The target is ribonuclease inhibitor-like isoform X2 from Bilateria, shown here as what may be a single domain, and the binder is an antibody Fv with a heavy chain (HC) and a light chain (LC), each numbered sequentially from its first residue.

Target sequence: MCKLTVQCCESLCSALQSSNCVLRELDLSNNDLQDSGVKKLSDGLKIQHCKLDTLRLSGCMVTEEGCGFLSSALTSNPSHLRELDLSYNHPGDSGVKLLSEQLEDPNYTLDKLNLDHGGHTRITAGPRKCSL

Starting design: VH: DVQLQESGPSLVKPSQTLSLTCSVTGDSVTTRFWSWIRKFPGNRLEYMGYVSLLGKTYYNPSLKSRISITRDTSKNQYYLDLNSVTTEDTATYYCANGNELYWGQGTLVTVSA VL: DIVLTQSPATLSVTPGNSVSLSCRASQSVDIYLHWYQQKSHESPRLLIKFVDFLESGIPSRFSGSGSGTDFTLSINSVETEDFGMYFCQQTKSLPRTFGGGTKLEIK

Computed backbone of the complex, before any changes:
């Protein structure tokens, strides 16, 4: 698992915005993306032709603010995202509420949301996936 | 893999409560929302409602006074209760996840005197 | 409720030929229109989501098109395994609703 930074999120956002992008799953778990990295990724998720249906951000130092960026991305344009893993982050009660309410929106696509707070130990992320 | 299996009675008398169980394996009921959908004779499908990962529910207004969807996280199951059934509730009942990618096999419930 | 009207009710086709199935919505559902296949004694299977995105594992002979209120599922070179019921579904508004179905059968 290589360490990714906020700067790498701009490159990933550009890739997600490409009409030729075929990514269905993106696992960035256990990287110090923080809310600013999530904000950059969220811009890529807003793009109508984004085909991503699974996003794993376990252990990525995401707080309530980052949850707001993700929620905005999921509601501002129809999204193919079906699964969002935010386990081992710091969403707070308001982050949990905000994201969970997406499941009650008639336009929702999100089917699975993991917000579990397991101790301070990060879960080792699976292999990075990039399908073409 | 996520798998869903319906269980419950195949025959229910009018005015009784129809109660079905969906057993979920391969995932937790707390990480997804879960739906009930039924198919009437003649192939008409009806979305009945869901329970969210936080336990909040939505019910189709056509059923709102009669339907209840609940879950038991310790058993990894969720349930359908439909009160005051009539013969018009005869249908195949399916449990499904919220984006209807995974469906159970369906269980035919007949409402007859 | 948004009513989805599918036509034709039954479509007879010789394997190898291509077909198109229609779904019309009583009001705009934007791109929130999906297609399911249900074979005898099986559960529905999602084929296409959001008008034209093939679900993983679905053969490329299936395609979708349309927008707003008029939608089409196309099957190029129908195979014997394709016979069964096809339903459209909208998820723009609750309750989610399904069309009445089109039965695809061997000619």
């Amino acid at each position: 698992m290589c360490k990714l930074t906020v700067q790498c999120c701009e490159s990933l956002c550009s890739a997600l915005q490409s009409s030729n992008c075929v990514l269905r799953e993106l696992d960035l778990s256990n990287n110090d993306l923080q809310d600013s990295g999530v904000k950059k990724l969220s811009d890529g998720l807003k793009i109508q032709h984004c085909k991503l249906d699974t996003l794993r951000l376990s252990g990525c130092m995401v707080t309530e603010e980052g949850c707001g960026f993700l929620s905005s991305a999921l509601t501002s344009n129809p999204s193919h995202l079906r699964e969002l893993d935010l386990s081992y982050n710091h969403p707070g009660d308001s982050g949990v509420k905000l994201l969970s309410e997406q499941l009650e929106d008639p336009n929702y696509t999100l089917d699975k949301l993991n917000l579990d707070h397991g101790g301070h130990t990060r879960i080792t992320a699976g292999p990075r996936k990039c399908s073409l | 893999d996520v798998q869903l299996q319906e269980s419950g009675p195949s025959l229910v008398k009018p005015s009784q409560t129809l109660s079905l169980t969906c057993s979920v394996t391969g995932d937790s009921v707390t990480t997804r929302f879960w739906s009930w959908i039924r198919k009437f004779p003649g192939n008409r499908l009806e979305y009945m409602g869901y329970v969210s990962l936080l336990g909040k529910t939505y019910y189709n207004p056509s059923l709102k006074s009669r339907i209840s969807i609940t879950r038991d996280t310790s058993k990894n199951q969720y349930y359908l209760d439909l009160n005051s059934v009539t013969t018009e509730d005869t249908a195949t009942y399916y449990c499904a996840n919220g984006n209807e990618l995974y469906w159970g096999q369906g269980t035919l419930v007949t409402v007859s005197a | 409720d948004i009513v989805l009207t599918q036509s034709p009710a039954t479509l007879s086709v010789t394997p190898g030929n291509s077909v198109s199935l229609s779904c019309r919505a009583s009001q705009s559902v934007d791109i929130y229109l999906h297609w399911y296949q249900q074979k005898s004694h099986e559960s529905p299977r999602l084929l296409i989501k959001f008008v034209d995105f093939l679900e993983s594992g679905i053969p490329s002979r299936f395609s979708g098109s349309g927008s707003g209120t008029d939608f089409t599922l196309s099957i190029n070179s129908v195979e014997t395994e394709d016979f069964g019921m096809y339903f459209c579904q909208q998820t723009k508004s609750l309750p989610r609703t399904f069309g009445g179905g089109t039965k695809l059968e061997i000619k």

Everything below is computed, not measured: the structures are predicted, and the effect of each sequence change is inferred from how a structure prediction model scores the interface.

Step 1 combines three heavy-chain mutations: T31N in CDR-H1, and L53F and K56R in CDR-H2. In the starting design, T31 rests against the target's K112, L53 sits between the target's L103 and L113, and K56 lies along the target's E104. The triple mutant ranks lower, so the working design stays as it was. The model doesn't settle on a placement for the new side chains, so there are no new contacts to read. One plausible factor is size, since phenylalanine is bulkier than the leucine it replaces, but the three mutations can't be separated.

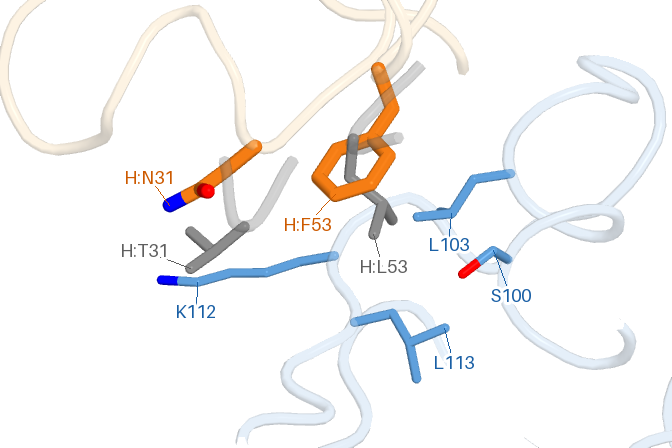
Close-up of HC L53F and T31N, with the old side chains in gray, the new ones in orange and the target's S100, L103, K112 and L113 in blue. In every panel, a dashed line is a polar contact in that particular model; the description keeps to bonds found in a majority of the models.

Step 2 pairs HC R32Y in CDR-H1 with LC T91V in CDR-L3. R32 forms salt bridges with the target's E83 and D111, though it also sits near the like-charged K112. T91 only grazes the target's P106 and N107. Predicted binding is weaker with the pair, and neither mutation is kept. The modelled interface is too uncertain to show what replaces the old contacts. The likely cost is electrostatic: tyrosine has no positive charge to offer the two acids.

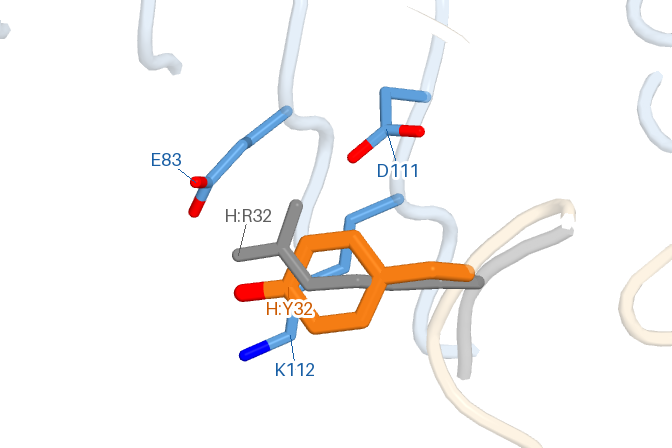
Close-up of HC R32Y laid onto the earlier design's pose, with the target's E83, D111 and K112.

Step 3 tries HC R32Y again, this time with LC L94K in CDR-L3. R32 still has its two acidic partners on the target, while L94 nestles against the target's P106. Predicted affinity falls, and the working design is unchanged. Again the new side chains have no reliable placement. Losing the arginine's charge could explain this result as it could the previous one, but R32Y has had a companion both times, so its own share remains unknown.

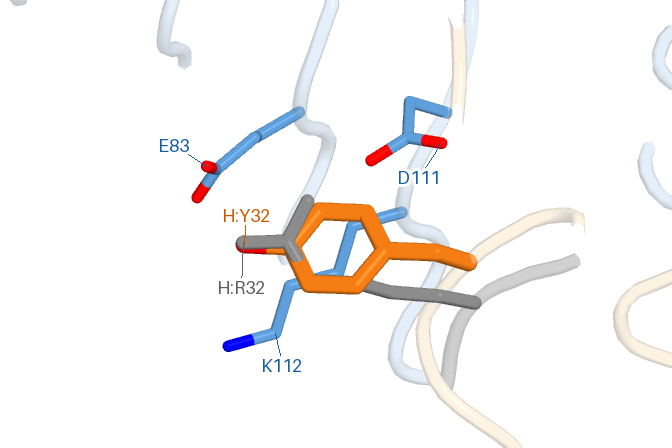
Close-up of HC R32Y laid onto the earlier design's pose, beside the target's E83, D111 and K112.

Step 4 changes three residues: HC D27N in CDR-H1, HC N99D in CDR-H3 and LC R96Q in CDR-L3. D27 makes a salt bridge with the target's K112, N99 lies against the target's R82, and R96 has only a marginal contact with the target's Y108. This variant ranks far lower, and none of it is carried forward. The prediction gives no dependable view of the altered contacts. One probable contributor is D27N, because asparagine is close to aspartate in size but lacks the charge that pairs with K112.

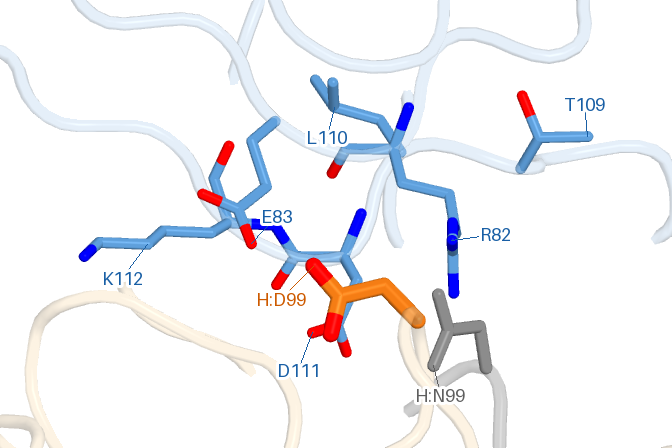
Close-up of HC N99D laid onto the earlier design's pose, with the target's R82, E83, T109, L110, D111 and K112.

Step 5 joins HC T31I in CDR-H1 to LC I31G in CDR-L1. The heavy chain's T31 touches the target's K112, and the light chain's I31 covers part of the target's P78. The double mutant ranks worse, leaving the working design in place. Its interface isn't predicted clearly enough to compare contacts. Glycine has no side chain with which to cover P78, which may account for some of the loss. What T31I does by itself can't be told from this pair.

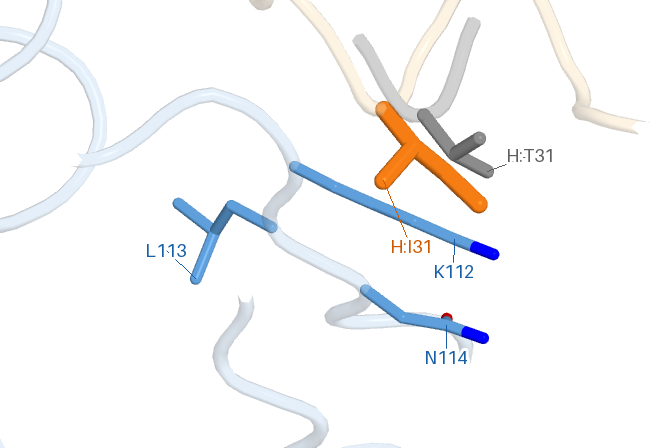
Close-up of HC T31I laid onto the earlier design's pose, with the target's K112, L113 and N114.

Step 6 brings together HC K56R in CDR-H2, HC N99R in CDR-H3 and LC K92Y in CDR-L3. K56 runs along the target's E104, N99 meets the target's R82, and K92 makes slight contact with the target's P106 and N107. Predicted binding is weaker, and the three mutations are dropped. No trustworthy new contacts emerge from the model. A possible problem is N99R, which would set a second positive charge where the asparagine had faced R82.

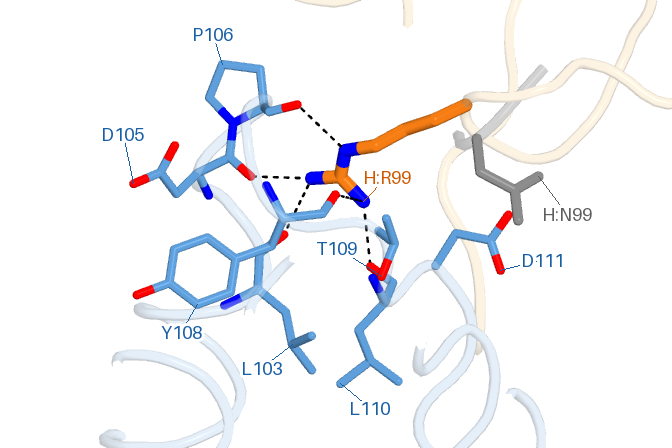
Close-up of HC N99R, with the target's L103, D105, P106, Y108, T109, L110 and D111.

Step 7 is a single mutation, HC L53I in CDR-H2. L53 fills a greasy spot on the target between L103 and L113. The variant ranks lower, and leucine stays. Because nothing else changes, this result belongs to L53I alone. The new side chain's position is not predicted with confidence. Isoleucine is as greasy as leucine and the same size, so the difference probably comes from shape: it branches closer to the backbone.

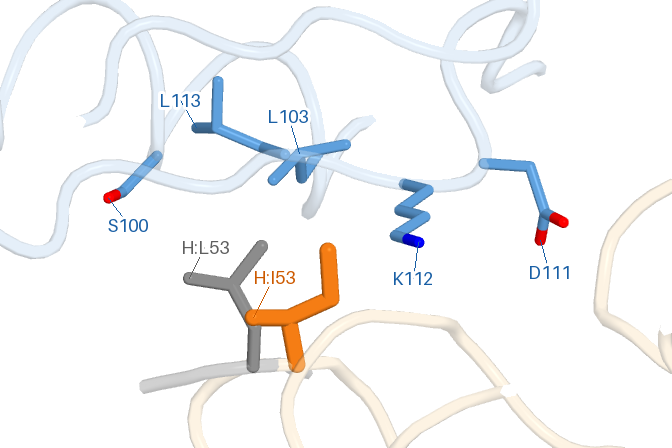
Close-up of HC L53I, with the target's S100, L103, D111, K112 and L113.

Step 8 mutates HC L54D in CDR-H2, HC G98H in CDR-H3 and LC F50W in CDR-L2. L54 comes just within reach of the target's S100, and G98 just within reach of the target's D111. F50 does more, lying against the target's H80 and T109. Predicted affinity falls sharply, so the working design is kept. The contacts of the new residues can't be read reliably. Tryptophan is larger than phenylalanine and may not fit the same space, though either of the other two mutations could be responsible.

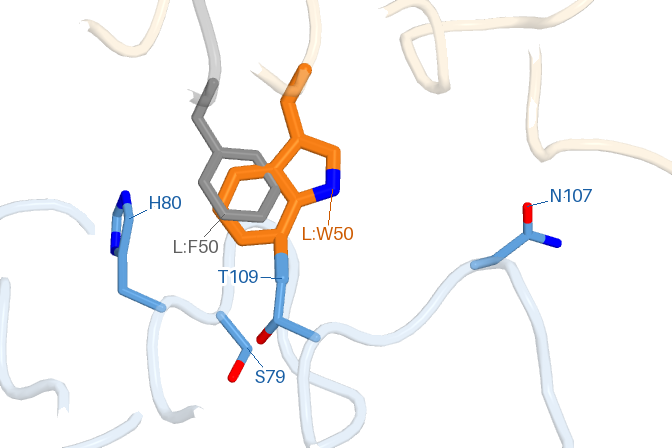
Close-up of LC F50W, with the target's S79, H80, N107 and T109.

Step 9 combines HC T31N in CDR-H1 with two neighbors in CDR-L2, LC F53V and LC L54F. T31 sits on the target's K112, F53 covers the target's K51 and H80, and the light chain's L54 is at the edge of contact with the target's R24. The combination ranks worse and is set aside. The model offers no firm picture of the replacements. Valine is smaller than phenylalanine and brings no charge or polar group in compensation, so weaker cover over K51 and H80 is a reasonable guess.

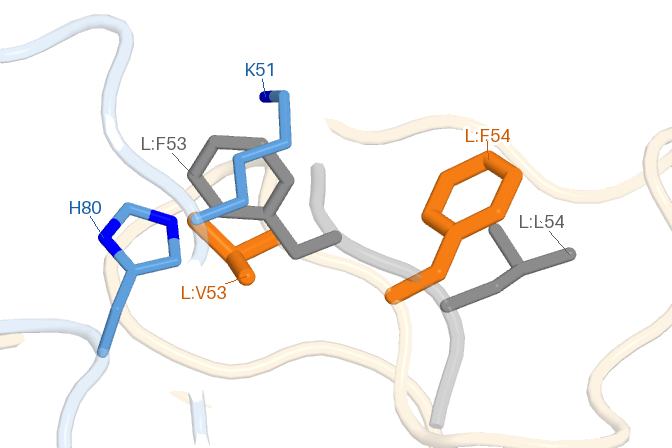
Close-up of LC F53V and L54F, with the target's K51 and H80.

Step 10 makes three heavy-chain mutations: F33I in CDR-H1, and G98R and L101Q in CDR-H3. F33 packs against the target's L103 and shares a backbone-to-backbone hydrogen bond with the target's D111. G98 has a slight contact with D111, and L101 one with the target's R82. Predicted binding is far stronger, and all three mutations enter the working design.

I33 keeps the backbone bond and now touches both L103 and D111. The side chain of R98 hydrogen-bonds to the backbone of the target's L103 and Y108, its own backbone bonds to D111, and Q101 lies against R82. Some contacts go: HC T31 leaves K112, and LC I31 and Y32 leave P78. Arginine's long, polar side chain gives glycine's position a reach it lacked, which probably helps, but the three mutations are never tested apart.

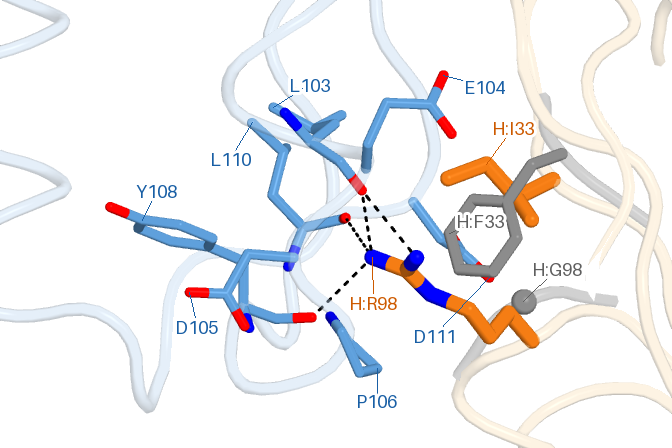
Close-up of HC G98R and F33I, with the target's L103, E104, D105, P106, Y108, L110 and D111.

Step 11 tests HC L54K in CDR-H2 on its own. In the new working design, L54 packs against the target's S100. The mutant ranks lower, and leucine is retained. K54 now just brushes S100 and gains no salt bridge. Elsewhere, T31 returns to K112, but R98 loses its hydrogen bond to the backbone of Y108, and the backbone of N99 loses its bond to D111. A charged side chain that finds no partner is a likely poor trade for a greasy one.

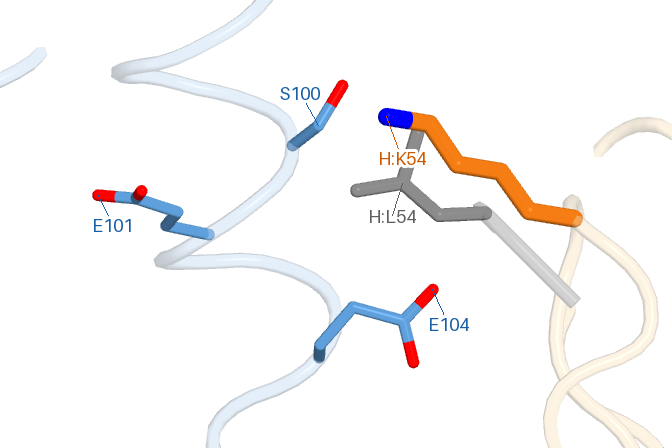
Close-up of HC L54K, with the target's S100, E101 and E104.

Step 12 changes HC D27Q and HC I33Y, both in CDR-H1, along with LC I31T in CDR-L1. D27 holds its salt bridge with the target's K112, I33 touches the target's L103 and D111, and LC I31 skims the target's S79. This triple mutant ranks far worse, and the working design stands. The new side chains have no settled position. As with asparagine earlier, glutamine can't supply the negative charge that faces K112. That may be part of the loss, though Y33 and T31 can't be ruled out.

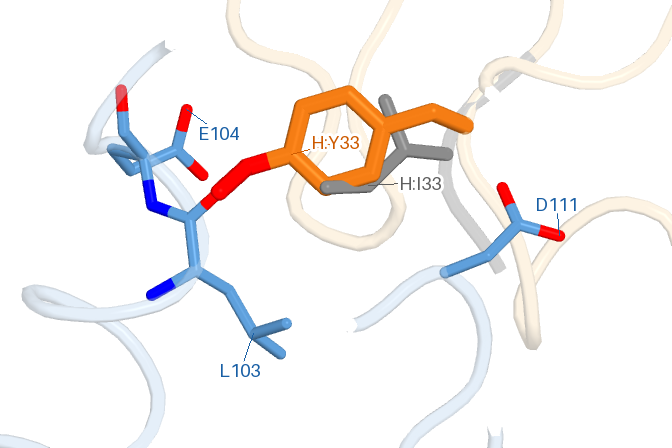
Close-up of HC I33Y, with the target's L103, E104 and D111.

Step 13 pairs HC L53M in CDR-H2 with LC F50V in CDR-L2. L53 packs on the target's L103 and L113, and F50 on the target's S79, H80 and T109. Predicted affinity falls, and both mutations are left out. M53 keeps its two leucine neighbors and adds K112, while V50 keeps only S79. N99 moves onto R82 but gives up a hydrogen bond to D111, and LC K49 exchanges a salt bridge with the target's D53 for a hydrogen bond to the backbone of H80. The smaller valine's lost cover is the clearest suspect, though not a proven one.

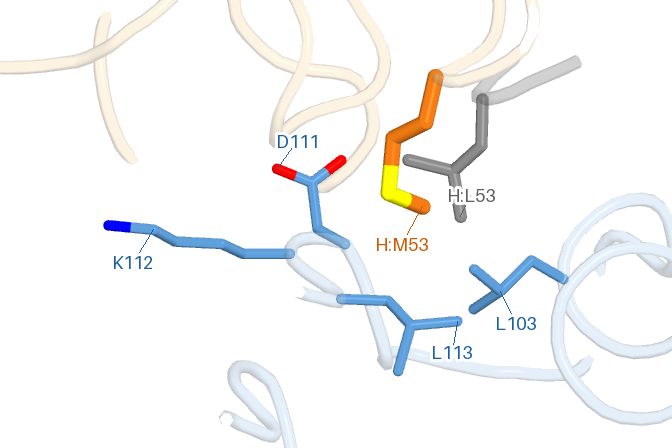
Close-up of HC L53M, with the target's L103, D111, K112 and L113.

Step 14 returns to HC T31I in CDR-H1, now alone. In the working design, T31 is held to the target's L113 by a backbone-to-backbone hydrogen bond. The variant ranks higher, and I31 joins the working design. The backbone bond survives, and the isoleucine side chain adds contacts with the target's K112 and N114. Its larger greasy surface probably explains the gain. The same mutation was in a losing pair at step 5, but there it came with LC I31G and in a different background.

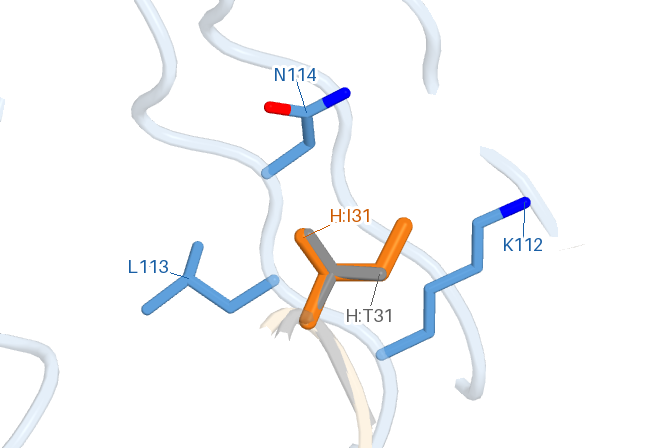
Close-up of HC T31I, with the target's K112, L113 and N114.

Step 15 combines HC L53M in CDR-H2 with HC N97D in CDR-H3. L53 has its usual place by the target's L103 and L113, and N97 hydrogen-bonds to the target's D111. Predicted binding is far weaker, and neither mutation is adopted. The model can't place the new residues with any certainty. A likely cause is repulsion, since N97D would put one negative charge against another, although L53M also featured in the weaker pair at step 13.

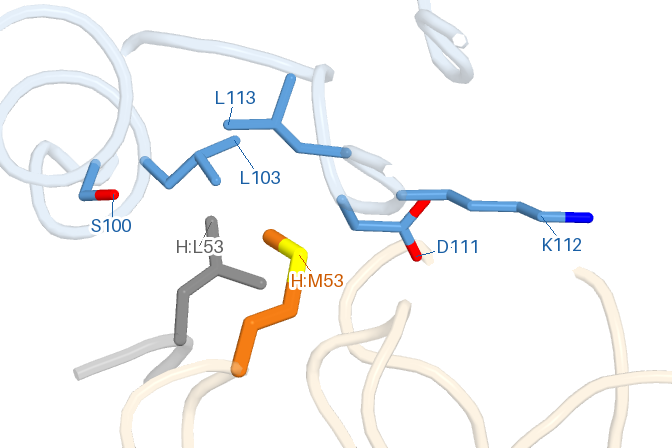
Close-up of HC L53M, with the target's S100, L103, D111, K112 and L113.

Step 16 joins HC S52T in CDR-H2 to LC F53D in CDR-L2. S52 hydrogen-bonds to the target's E104, and F53 covers the target's R24, K51 and H80. The pair ranks better, and both mutations are carried forward. T52 now packs on E104 without the hydrogen bond, and the light chain's D53 forms a salt bridge with R24. HC Y50 gains contact with P106, while LC Y32 loses N107 and LC K49 loses its salt bridge with the target's own D53. An acid suits this basic patch, which may explain the improvement, but S52T could also contribute.

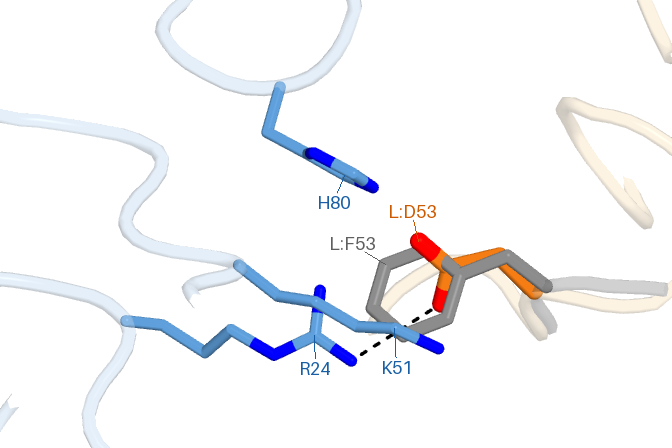
Close-up of LC F53D, with the target's R24, K51 and H80.

The design from step 16 is the overall best, and it ranks far higher than the starting design. It carries HC T31I, F33I, S52T, G98R and L101Q, together with LC F53D.

Final design: VH: DVQLQESGPSLVKPSQTLSLTCSVTGDSVTIRIWSWIRKFPGNRLEYMGYVTLLGKTYYNPSLKSRISITRDTSKNQYYLDLNSVTTEDTATYYCANRNEQYWGQGTLVTVSA VL: DIVLTQSPATLSVTPGNSVSLSCRASQSVDIYLHWYQQKSHESPRLLIKFVDDLESGIPSRFSGSGSGTDFTLSINSVETEDFGMYFCQQTKSLPRTFGGGTKLEIK

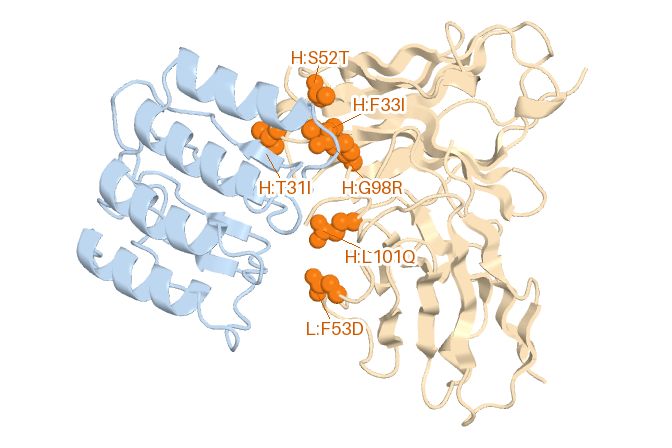
The whole final complex, with the target in pale blue, the binder in pale orange and the side chains that differ from the start as orange spheres.

What the predictions favor for this target is a heavy chain that matches charge with charge around a small greasy center. At HC 27 they favor an acid facing K112; both neutral replacements came in groups that ranked far lower. At HC 32 they favor arginine, which bridges E83 and D111, and tyrosine was in a weaker pair twice.

HC 53 calls for leucine against L103 and L113. Isoleucine is worse there by itself, and phenylalanine and methionine appear only in losing combinations. HC 54 also favors leucine over lysine. At HC 31, isoleucine helps in the later background, while asparagine was in two groups that ranked lower.

D111 is the hub for CDR-H3. Asparagine at HC 97 and 99 hydrogen-bonds to it, and the charged replacements tried at those positions all came in losing groups. Arginine at HC 98 reaches the backbone of L103, D105 and Y108 in the final model, though its benefit was never separated from that of I33 and Q101.

The light chain faces a basic patch, where acids look suitable: E55 pairs with R82, and D53 with R24. At LC 50, phenylalanine is the safer choice, since larger and smaller replacements both came in weaker combinations.

The things to avoid are a negative charge placed against D111, the loss of a charge that already has a partner, and a change of shape at HC 53. Where mutations were only tested together, these remain leads to test one at a time.